Lysines around a greasy patch: designing an antibody against a biotin carrier domain

How does an antibody grip a surface that is oily in the middle and positively charged around it? On this target, prolines, methionines and a leucine (Pro38, Met39, Pro40, Met66, Met68, Leu72) offer a greasy surface, while Lys30, Lys36, Lys67 and Lys93 bring positive charge. A binder has to cover the first and answer the second.

The target is the biotin carboxyl carrier protein subunit of acetyl-CoA carboxylase, from Flavobacteriaceae. In this protein family, the lysine of the Met-Lys-Met motif, here Lys67, carries the biotin.

Target sequence: MVNGNNYSVNIQTELDKLINQLGFSLNTAKQVNSIKAPMPGLILDILVTVGQEVTENDNLLILEAMKMENNLSSPRSGIIKSINVAKGATVDKGLVLIEFE

The binder is an antibody Fv, with heavy chain HC and light chain LC, each numbered sequentially.

Starting binder: VH: QVQLVESGAEVKKPGSSVKVSCKASGGDLSDDDISWVRQAPGQGPEWMGGILPDWNSIKYAPKFQGRVTITADDFAGTVYMELSSLRSEDTAMYYCAKAVWLEGSKLKFVWGKGTTVTVSS VL: QSVLTQPPSVSAAPGQKVTISCSGSSSNIEYGSVSWYQQLPGTAPKLLIYDDDQRDSGIPDRFSGSKSGTSATLGITGLQTGDEADYYCGTAHFDGVFVLVFGGGTKLTVL

Computed backbone of the complex, before any changes:
Amino acid sequence: MVNGNNYSVNIQTELDKLINQLGFSLNTAKQVNSIKAPMPGLILDILVTVGQEVTENDNLLILEAMKMENNLSSPRSGIIKSINVAKGATVDKGLVLIEFE
Amino acid sequence: QVQLVESGAEVKKPGSSVKVSCKASGGDLSDDDISWVRQAPGQGPEWMGGILPDWNSIKYAPKFQGRVTITADDFAGTVYMELSSLRSEDTAMYYCAKAVWLEGSKLKFVWGKGTTVTVSS
Amino acid sequence: QSVLTQPPSVSAAPGQKVTISCSGSSSNIEYGSVSWYQQLPGTAPKLLIYDDDQRDSGIPDRFSGSKSGTSATLGITGLQTGDEADYYCGTAHFDGVFVLVFGGGTKLTVL
């Protein structure tokens, strides 16, 4: 009665607090089907090809912005369905760069 | 020009939580890059965290890890910051700020008017 | 803990020029976007300069910003007694989101 139910609820609550304390993003549940430019810039390099399998944090492109080369890393695992930009393209924020299957 | 408005001032007890909203006058913030900044009395501004919706990416400053949650509500067009386990040291002005890219790829942050959260025992 | 270092105070006479420095790192100043804010007593911070050297709307041209390497500078010429305020540098850099960092502030006294 008191012991079983209360302990289960408390254990789940403490796990939720630990996850927040470790800095995990609650919005990382991944329904990201496309990679958009996070800012305006120049595509310096494309590090993947169509059909390639990637995992979270794999580098996908290099975007020159804010006076530096920014490695744009994958927010998820998946297979590259399309690459909608070429090396040397100027992009605006929000342009779809890569789509996943 | 977009104006950002935080929800009204709040007085809270220690140990409770506060949830502050940020809305654009005549607009929708759910797809915008938003940061939350606070300024306690006698202190400089302090970044709490930010959201980049295009990448479903959220990051928090280490000082606030575990107590702060930033969310965006697509239907309401509103961004929220919730700070839990409040202490007297959390008494401050709280601001949302929106990243805006101007002509020539120039980056500017537009700040809201700010709202006071007072934590009083 | 401020990651950006500013002198705690500066002073100059009316009509003079003053500069306020902001020292940081490659990740926040050199490869970031620098802003400067004025905070008059009892008010919210007011944006003066964004994107290193761009004056915000309505800011007189006696306020200027510059950046070299890991240092940024706010310049104020033709000092007026109304310029007496706290001045903050701030940076925005990209690391999955835009991360903002602020200096500890500089109190300007106009004597």

Everything below, structures and outcomes alike, is computed by a model rather than measured at the bench. Each mutant is compared with the parent, the best design so far.

Do LC p.Asp52Asn, p.Phe94Lys and p.Phe98Gly together weaken binding? Yes, the model predicts that they do, so the parent stays. In the parent, Asp52 in CDR-L2 forms a salt bridge with target Lys67, while Phe94 and Phe98 in CDR-L3 cover Met39, with Phe94 also on Pro38. In the mutant, Asn52 and Gly98 have no steady partner and Lys94 only grazes Met68. Losing a negative charge and two aromatic rings probably hurts, though the three mutations can't be separated.

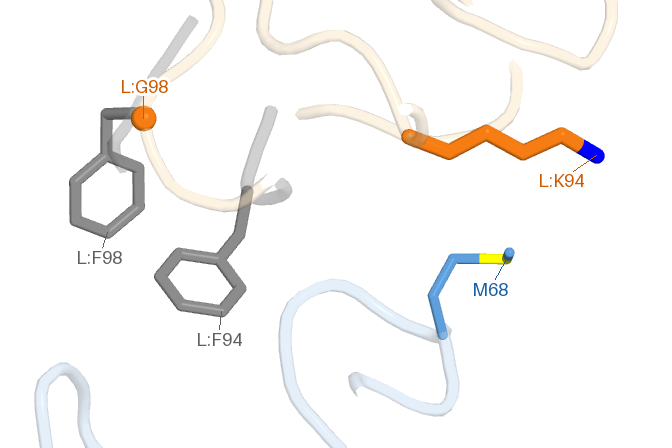
LC p.Phe94Lys and p.Phe98Gly, old side chains in gray, new ones in orange and target Met68 in blue, with the old binder laid onto the new pose. Here and below, any dashes link polar atoms that lie close in one sampled model; a bond that most other predictions lack is treated as absent in the text.

Does the LC p.Ser33Val mutant lose affinity for the target? No, affinity is predicted to hold about level, and the mutation is not carried forward. Ser33, in CDR-L1, makes only slight contact with target Met66. Valine rests against it more fully, as a greasier side chain might, but the gain in contact brings no clear gain in predicted binding.

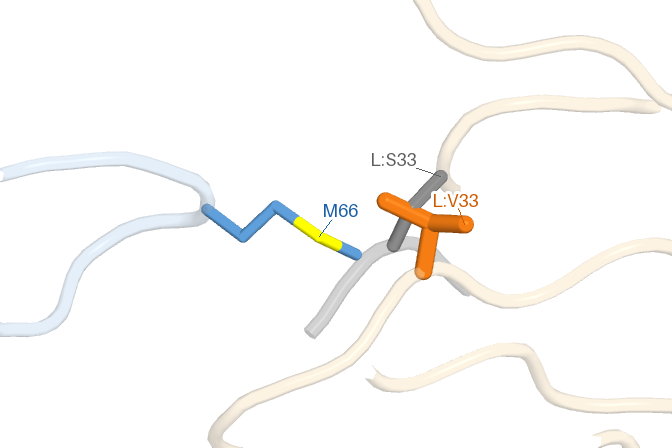
LC p.Ser33Val beside target Met66.

Do HC p.Asp33Glu, HC p.Ser105Gly and LC p.Tyr31Leu make this a weaker binder of the target? Yes, weaker by prediction, and the parent is kept. HC Asp33 (CDR-H1) loses its salt bridge with target Lys93 when it becomes glutamate, and HC Asp54 loses its own bridge to the same lysine. Gly105 (CDR-H3) no longer covers Pro40, and LC Leu31 (CDR-L1) trades Met68 for a light touch on Met66. The lost charge pairing is a likely contributor, but the blame is shared.

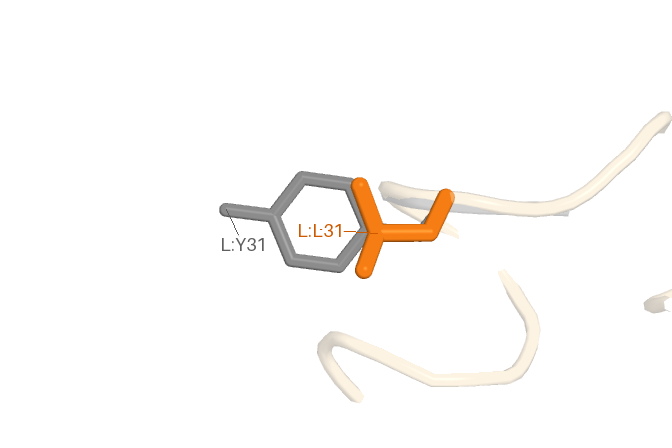
LC p.Tyr31Leu, with the old binder laid onto the new pose and no target residue close enough to be drawn.

Is there any binding benefit from LC p.Tyr31Phe? No benefit and no harm is predicted, so the parent remains. Phenylalanine keeps the aromatic ring on target Met68 and also reaches Lys67. The tyrosine's hydroxyl therefore seems to matter little here.

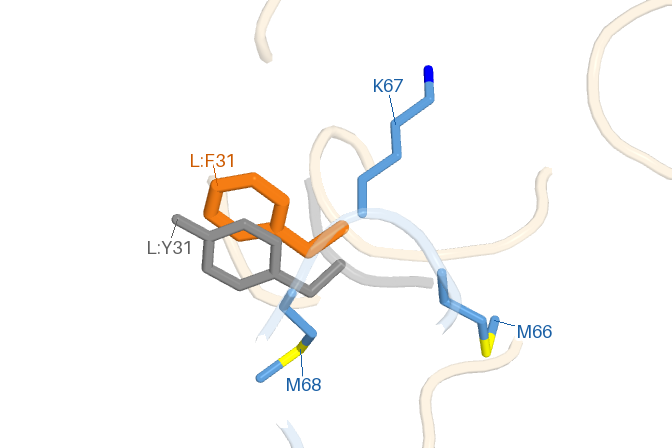
LC p.Tyr31Phe near target Met66, Lys67 and Met68.

Suppose HC p.Asp33Val, p.Trp55Arg and p.Asn56Asp were introduced into the binder. What would happen to its binding? It would probably weaken, and the mutant is set aside. In the parent, Trp55 in CDR-H2 spreads over target Ile35, Pro38, Leu72 and Ser73, and its side chain hydrogen-bonds to the backbone of Lys36. Arg55 keeps only Leu72 and a bond to the backbone of Ser73. Val33 and Asp56 find no steady partner. HC Asp32 picks up Lys93, but that doesn't make up the predicted loss. Giving up a broad aromatic surface is a plausible cause, not an isolated one.

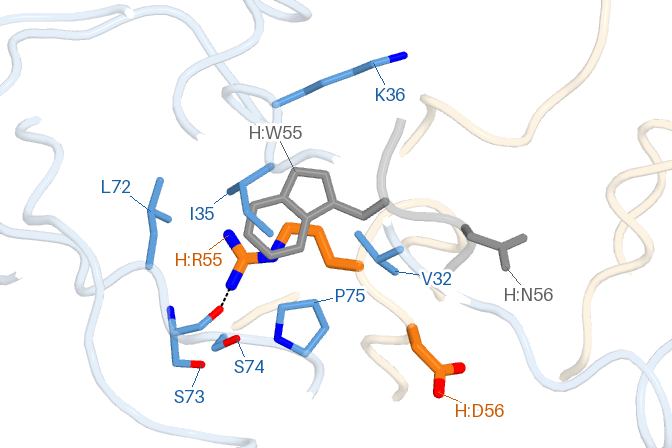
HC p.Trp55Arg and p.Asn56Asp, with target Val32, Ile35, Lys36, Leu72, Ser73, Ser74 and Pro75.

Do HC p.Asp33Met, p.Asp54Glu and p.Asn56Leu weaken binding? No, predicted binding looks about unchanged, and the parent stays. Met33 gives up the salt bridge with target Lys93 and settles on Pro38. Glu54 still lies along Lys36 but also loses Lys93. Leu56 covers Lys30, Val32 and Pro75, where asparagine made only slight contact. Meanwhile HC Asp31 and Asp32 take up Lys93, the first through its backbone and the second through a salt bridge, which may be why the swap costs so little.

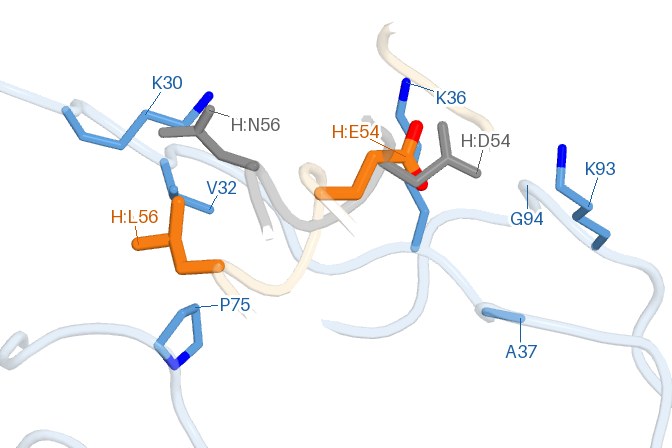
HC p.Asp54Glu and p.Asn56Leu, with target Lys30, Val32, Lys36, Ala37, Pro75, Lys93 and Gly94.

Does the mutant with HC p.Trp55Glu, HC p.Asn56Tyr and LC p.Phe94Leu lose affinity for the target? Yes, a large loss is predicted, and the parent is retained. Glu55 merely grazes target Lys36, so the tryptophan's greasy contacts are gone. Tyr56 does gain Lys30, including a side-chain hydrogen bond to its backbone, and LC Leu94 keeps Met39 but not Pro38. A small charged side chain is probably a poor stand-in for tryptophan on this oily patch, although the other two mutations may contribute.

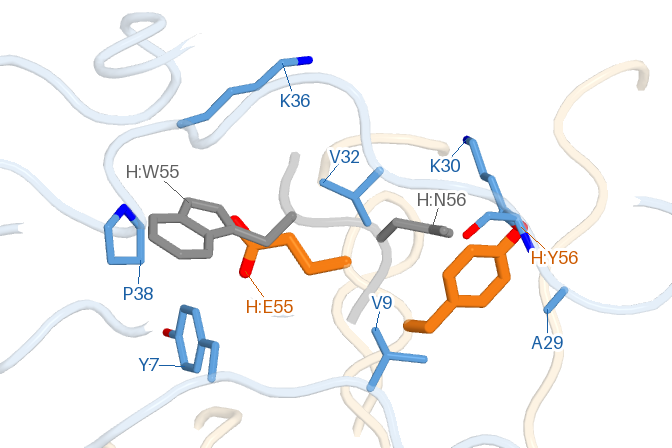
HC p.Trp55Glu and p.Asn56Tyr, with target Tyr7, Val9, Ala29, Lys30, Val32, Lys36 and Pro38.

Does LC p.Ser33Met make this binder a weaker binder of the target? No, predicted binding is about unchanged, and the mutation isn't adopted. Methionine is longer and greasier than serine, yet it meets target Met66 just as lightly. With so little contact before or after, a flat result is unsurprising.

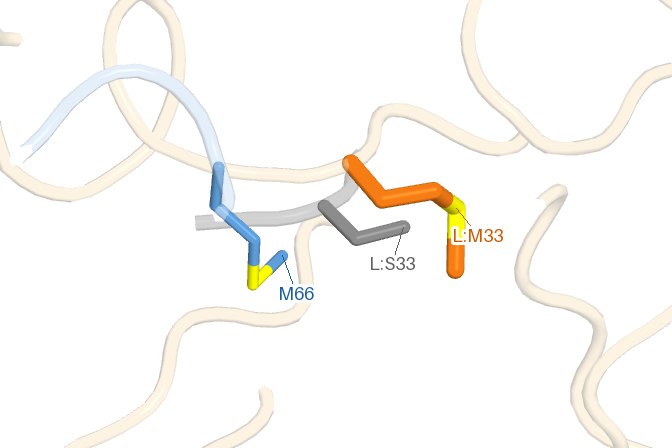
LC p.Ser33Met beside target Met66.

Is there any binding benefit from LC p.Tyr31Lys? Yes, a benefit is predicted, and this mutant becomes the new parent. The contacts explain it only partly. Lys31 touches target Met66 and Met68 lightly, less than tyrosine's hold on Met68. Elsewhere, LC Lys67 no longer sits close to the target's own Lys67, HC Asn56 now lies against Lys30, and LC Phe94 reaches Leu72. Relief of that like-charge clash may help.

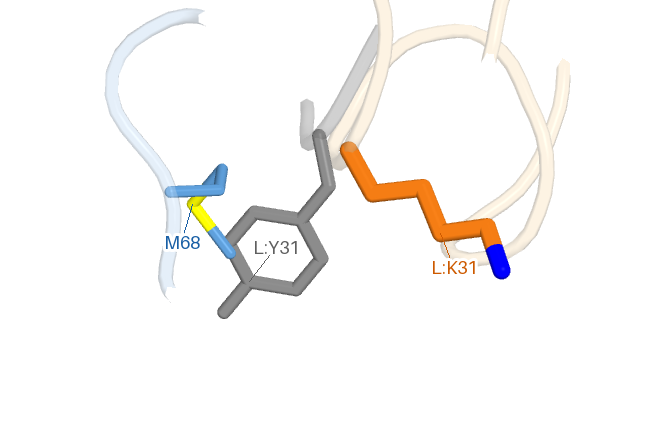
LC p.Tyr31Lys and target Met68, with the old binder laid onto the new pose.

Suppose HC p.Trp101Ile, HC p.Leu107His and LC p.Phe94Tyr were introduced into the binder. What would happen to its binding? It would probably weaken greatly, and the parent stands. HC Trp101 (CDR-H3) normally covers target Met39, Pro40, Met66 and Lys93, HC Leu107 lightly meets Met66, and LC Phe94 covers Pro38, Met39 and Leu72. For the mutant, the model settles on no reliable placement, so there are no new contacts to interpret. Shrinking the large aromatic Trp101 is one possible cause among three.

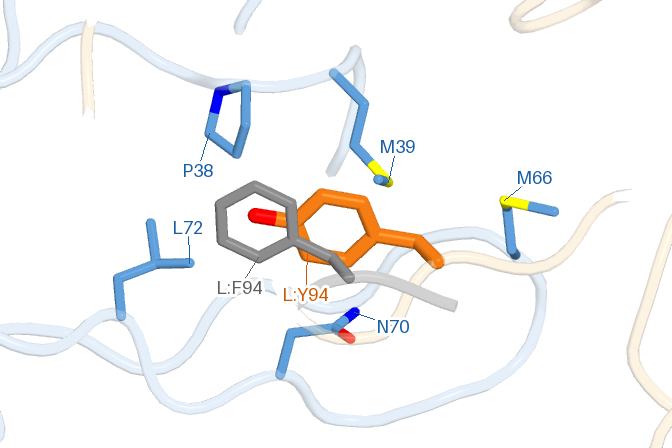
LC p.Phe94Tyr, with target Pro38, Met39, Met66, Asn70 and Leu72.

Do HC p.Asp33Glu, p.Asn56Gly and p.Ser105Tyr weaken binding? Yes, heavily, according to the model, and the parent is kept. Glu33 again loses target Lys93, as it did in the earlier trio. Gly56 has no side chain to rest on Lys30 and Val32 and only skims them, while Tyr105 stays on Pro40 as serine did. HC Trp101 also leaves Lys93. Lost contact at positions 33 and 56 may matter, but the size of the drop isn't fully explained.

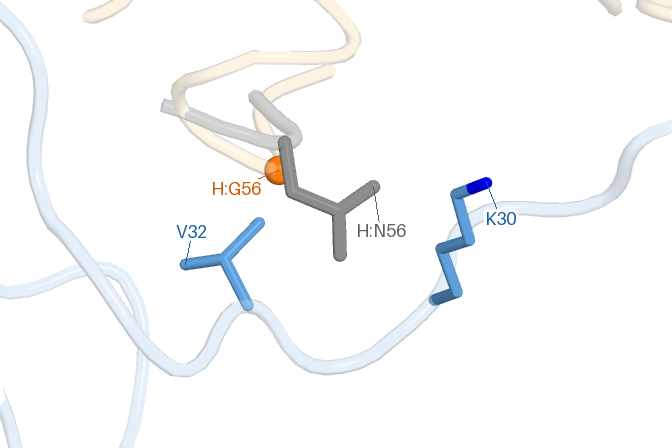
HC p.Asn56Gly, with target Lys30 and Val32 and the old binder laid onto the new pose.

Does the mutant with LC p.Lys31Asn, p.Asp56Glu and p.Phe98Met lose affinity for the target? Yes, a loss is predicted, and the parent, with Lys31, remains. Asn31 actually rests more fully on target Met68, and residue 56 (CDR-L2) has no steady contact either way. Met98 moves from Met39 to Met66, while LC Phe94 loses Leu72 and HC Asn56 loses Lys30. Those lost contacts fit the result, but no single mutation can be blamed.

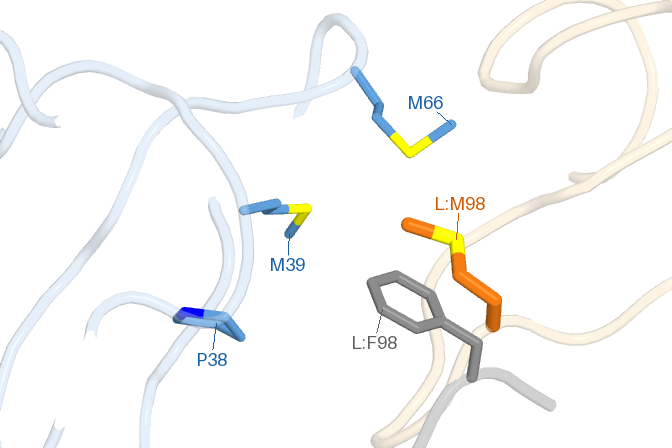
LC p.Phe98Met, with target Pro38, Met39 and Met66.

Do HC p.Pro53Leu, HC p.Leu102Val and LC p.Gly32Arg make this a weaker binder of the target? No, a stronger one by prediction, and all three mutations enter the new parent. LC Arg32 (CDR-L1) now lies on target Met68, where glycine only brushed Met66. HC Leu53 lightly touches Lys30, and Val102 touches nothing steadily. HC Leu107 gains Met66 and HC Asp74, in the framework, gains a salt bridge with Lys30. There are costs too: HC Asp54 and Trp101 let go of Lys93, and Ser105 loses its hold on Pro40. The added reach of arginine over glycine may help, but its share is unknown.

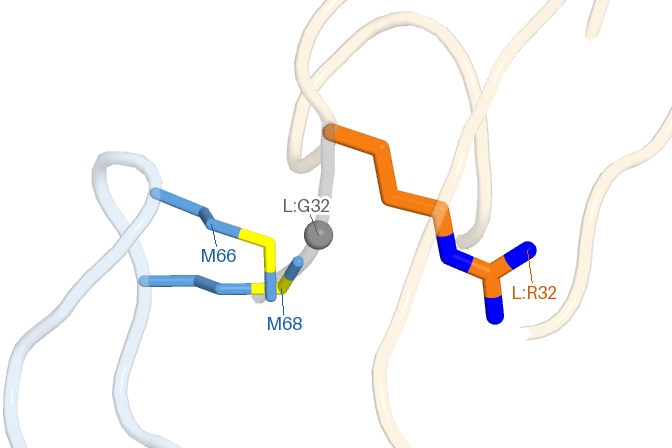
LC p.Gly32Arg, with target Met66 and Met68.

Is there any binding benefit from HC p.Ser30Arg, p.Leu52Phe and p.Ala99Leu? None is predicted. The trio is a liability, and the parent stays. Phe52 (CDR-H2) covers target Pro38 better than leucine did, while Arg30 and Leu99 find no steady partner. The salt bridge between HC Asp74 and Lys30 disappears, which may outweigh the extra greasy contact.

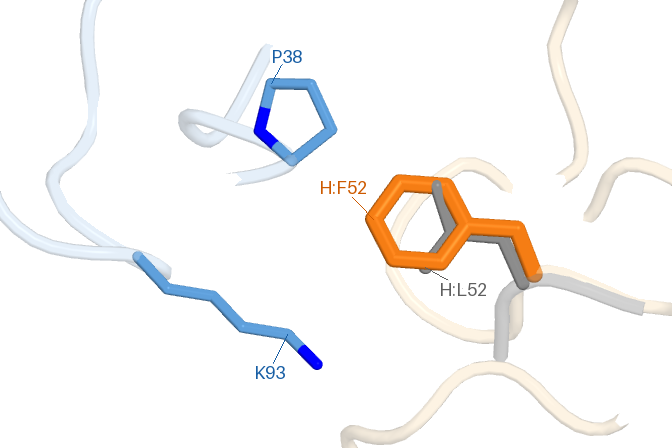
HC p.Leu52Phe, with target Pro38 and Lys93 and the old binder laid onto the new pose.

Suppose HC p.Ile58Pro, p.Ser105Trp and p.Leu107Ile were introduced into the binder. What would happen to its binding? It would likely improve, and the mutant becomes the parent. Serine 105 had only slight contact with target Pro40. Trp105 spreads over Pro40, Gly41, Leu42, Ala65 and Thr90, and its backbone hydrogen-bonds to that of Met66. Ile107 stays on Met66, and Pro58 touches nothing steadily. The large new aromatic contact is the likeliest contributor, though it was not tested alone.

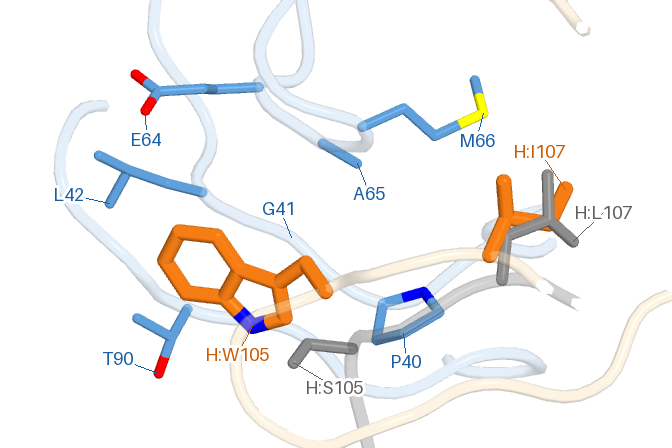
HC p.Ser105Trp and p.Leu107Ile, with target Pro40, Gly41, Leu42, Glu64, Ala65, Met66 and Thr90.

That last mutant is the best design overall, predicted to bind far better than the starting one.

Final binder: VH: QVQLVESGAEVKKPGSSVKVSCKASGGDLSDDDISWVRQAPGQGPEWMGGILLDWNSPKYAPKFQGRVTITADDFAGTVYMELSSLRSEDTAMYYCAKAVWVEGWKIKFVWGKGTTVTVSS VL: QSVLTQPPSVSAAPGQKVTISCSGSSSNIEKRSVSWYQQLPGTAPKLLIYDDDQRDSGIPDRFSGSKSGTSATLGITGLQTGDEADYYCGTAHFDGVFVLVFGGGTKLTVL

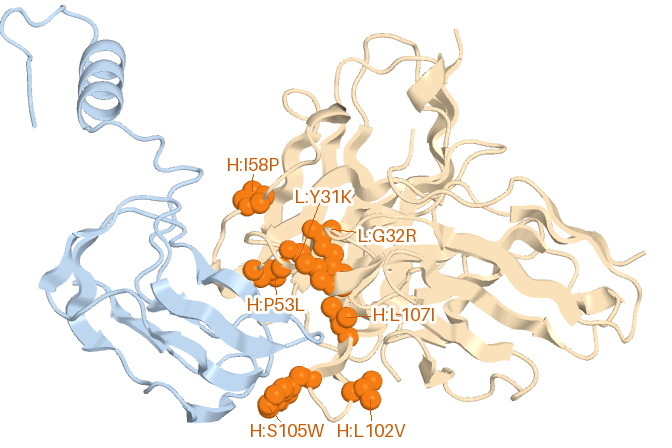
The whole final complex, target in pale blue and binder in pale orange, with side chains that differ from the start shown as orange spheres.

What does this target want from a binder? The predictions favor large aromatic side chains over the greasy patch: tryptophan at HC 55, 101 and 105, and phenylalanine at LC 94 and 98. Every mutant that replaces HC Trp55, HC Trp101 or either phenylalanine is predicted to be worse, always alongside other mutations. At HC 105 size alone is no guarantee, since tyrosine appears in a much weaker trio.

Around the patch, the predictions favor acids facing the lysines: HC Asp32 and Asp33 for Lys93, HC Asp74 for Lys30, and LC Asp51 and Asp52 for Lys67. HC Asp33 looks replaceable when neighboring acids cover Lys93, but glutamate there loses the contact both times. HC 56 does best with a side chain that can rest on Lys30, though tyrosine's contact there did not rescue its trio.

Positive charge isn't ruled out: LC Lys31 helps on its own, and Arg32 belongs to a favorable trio, both near the methionines. LC 33 tolerates valine or methionine without gain. What the predictions advise against is trading the central aromatics for small or charged residues, or leaving the lysines without acidic partners.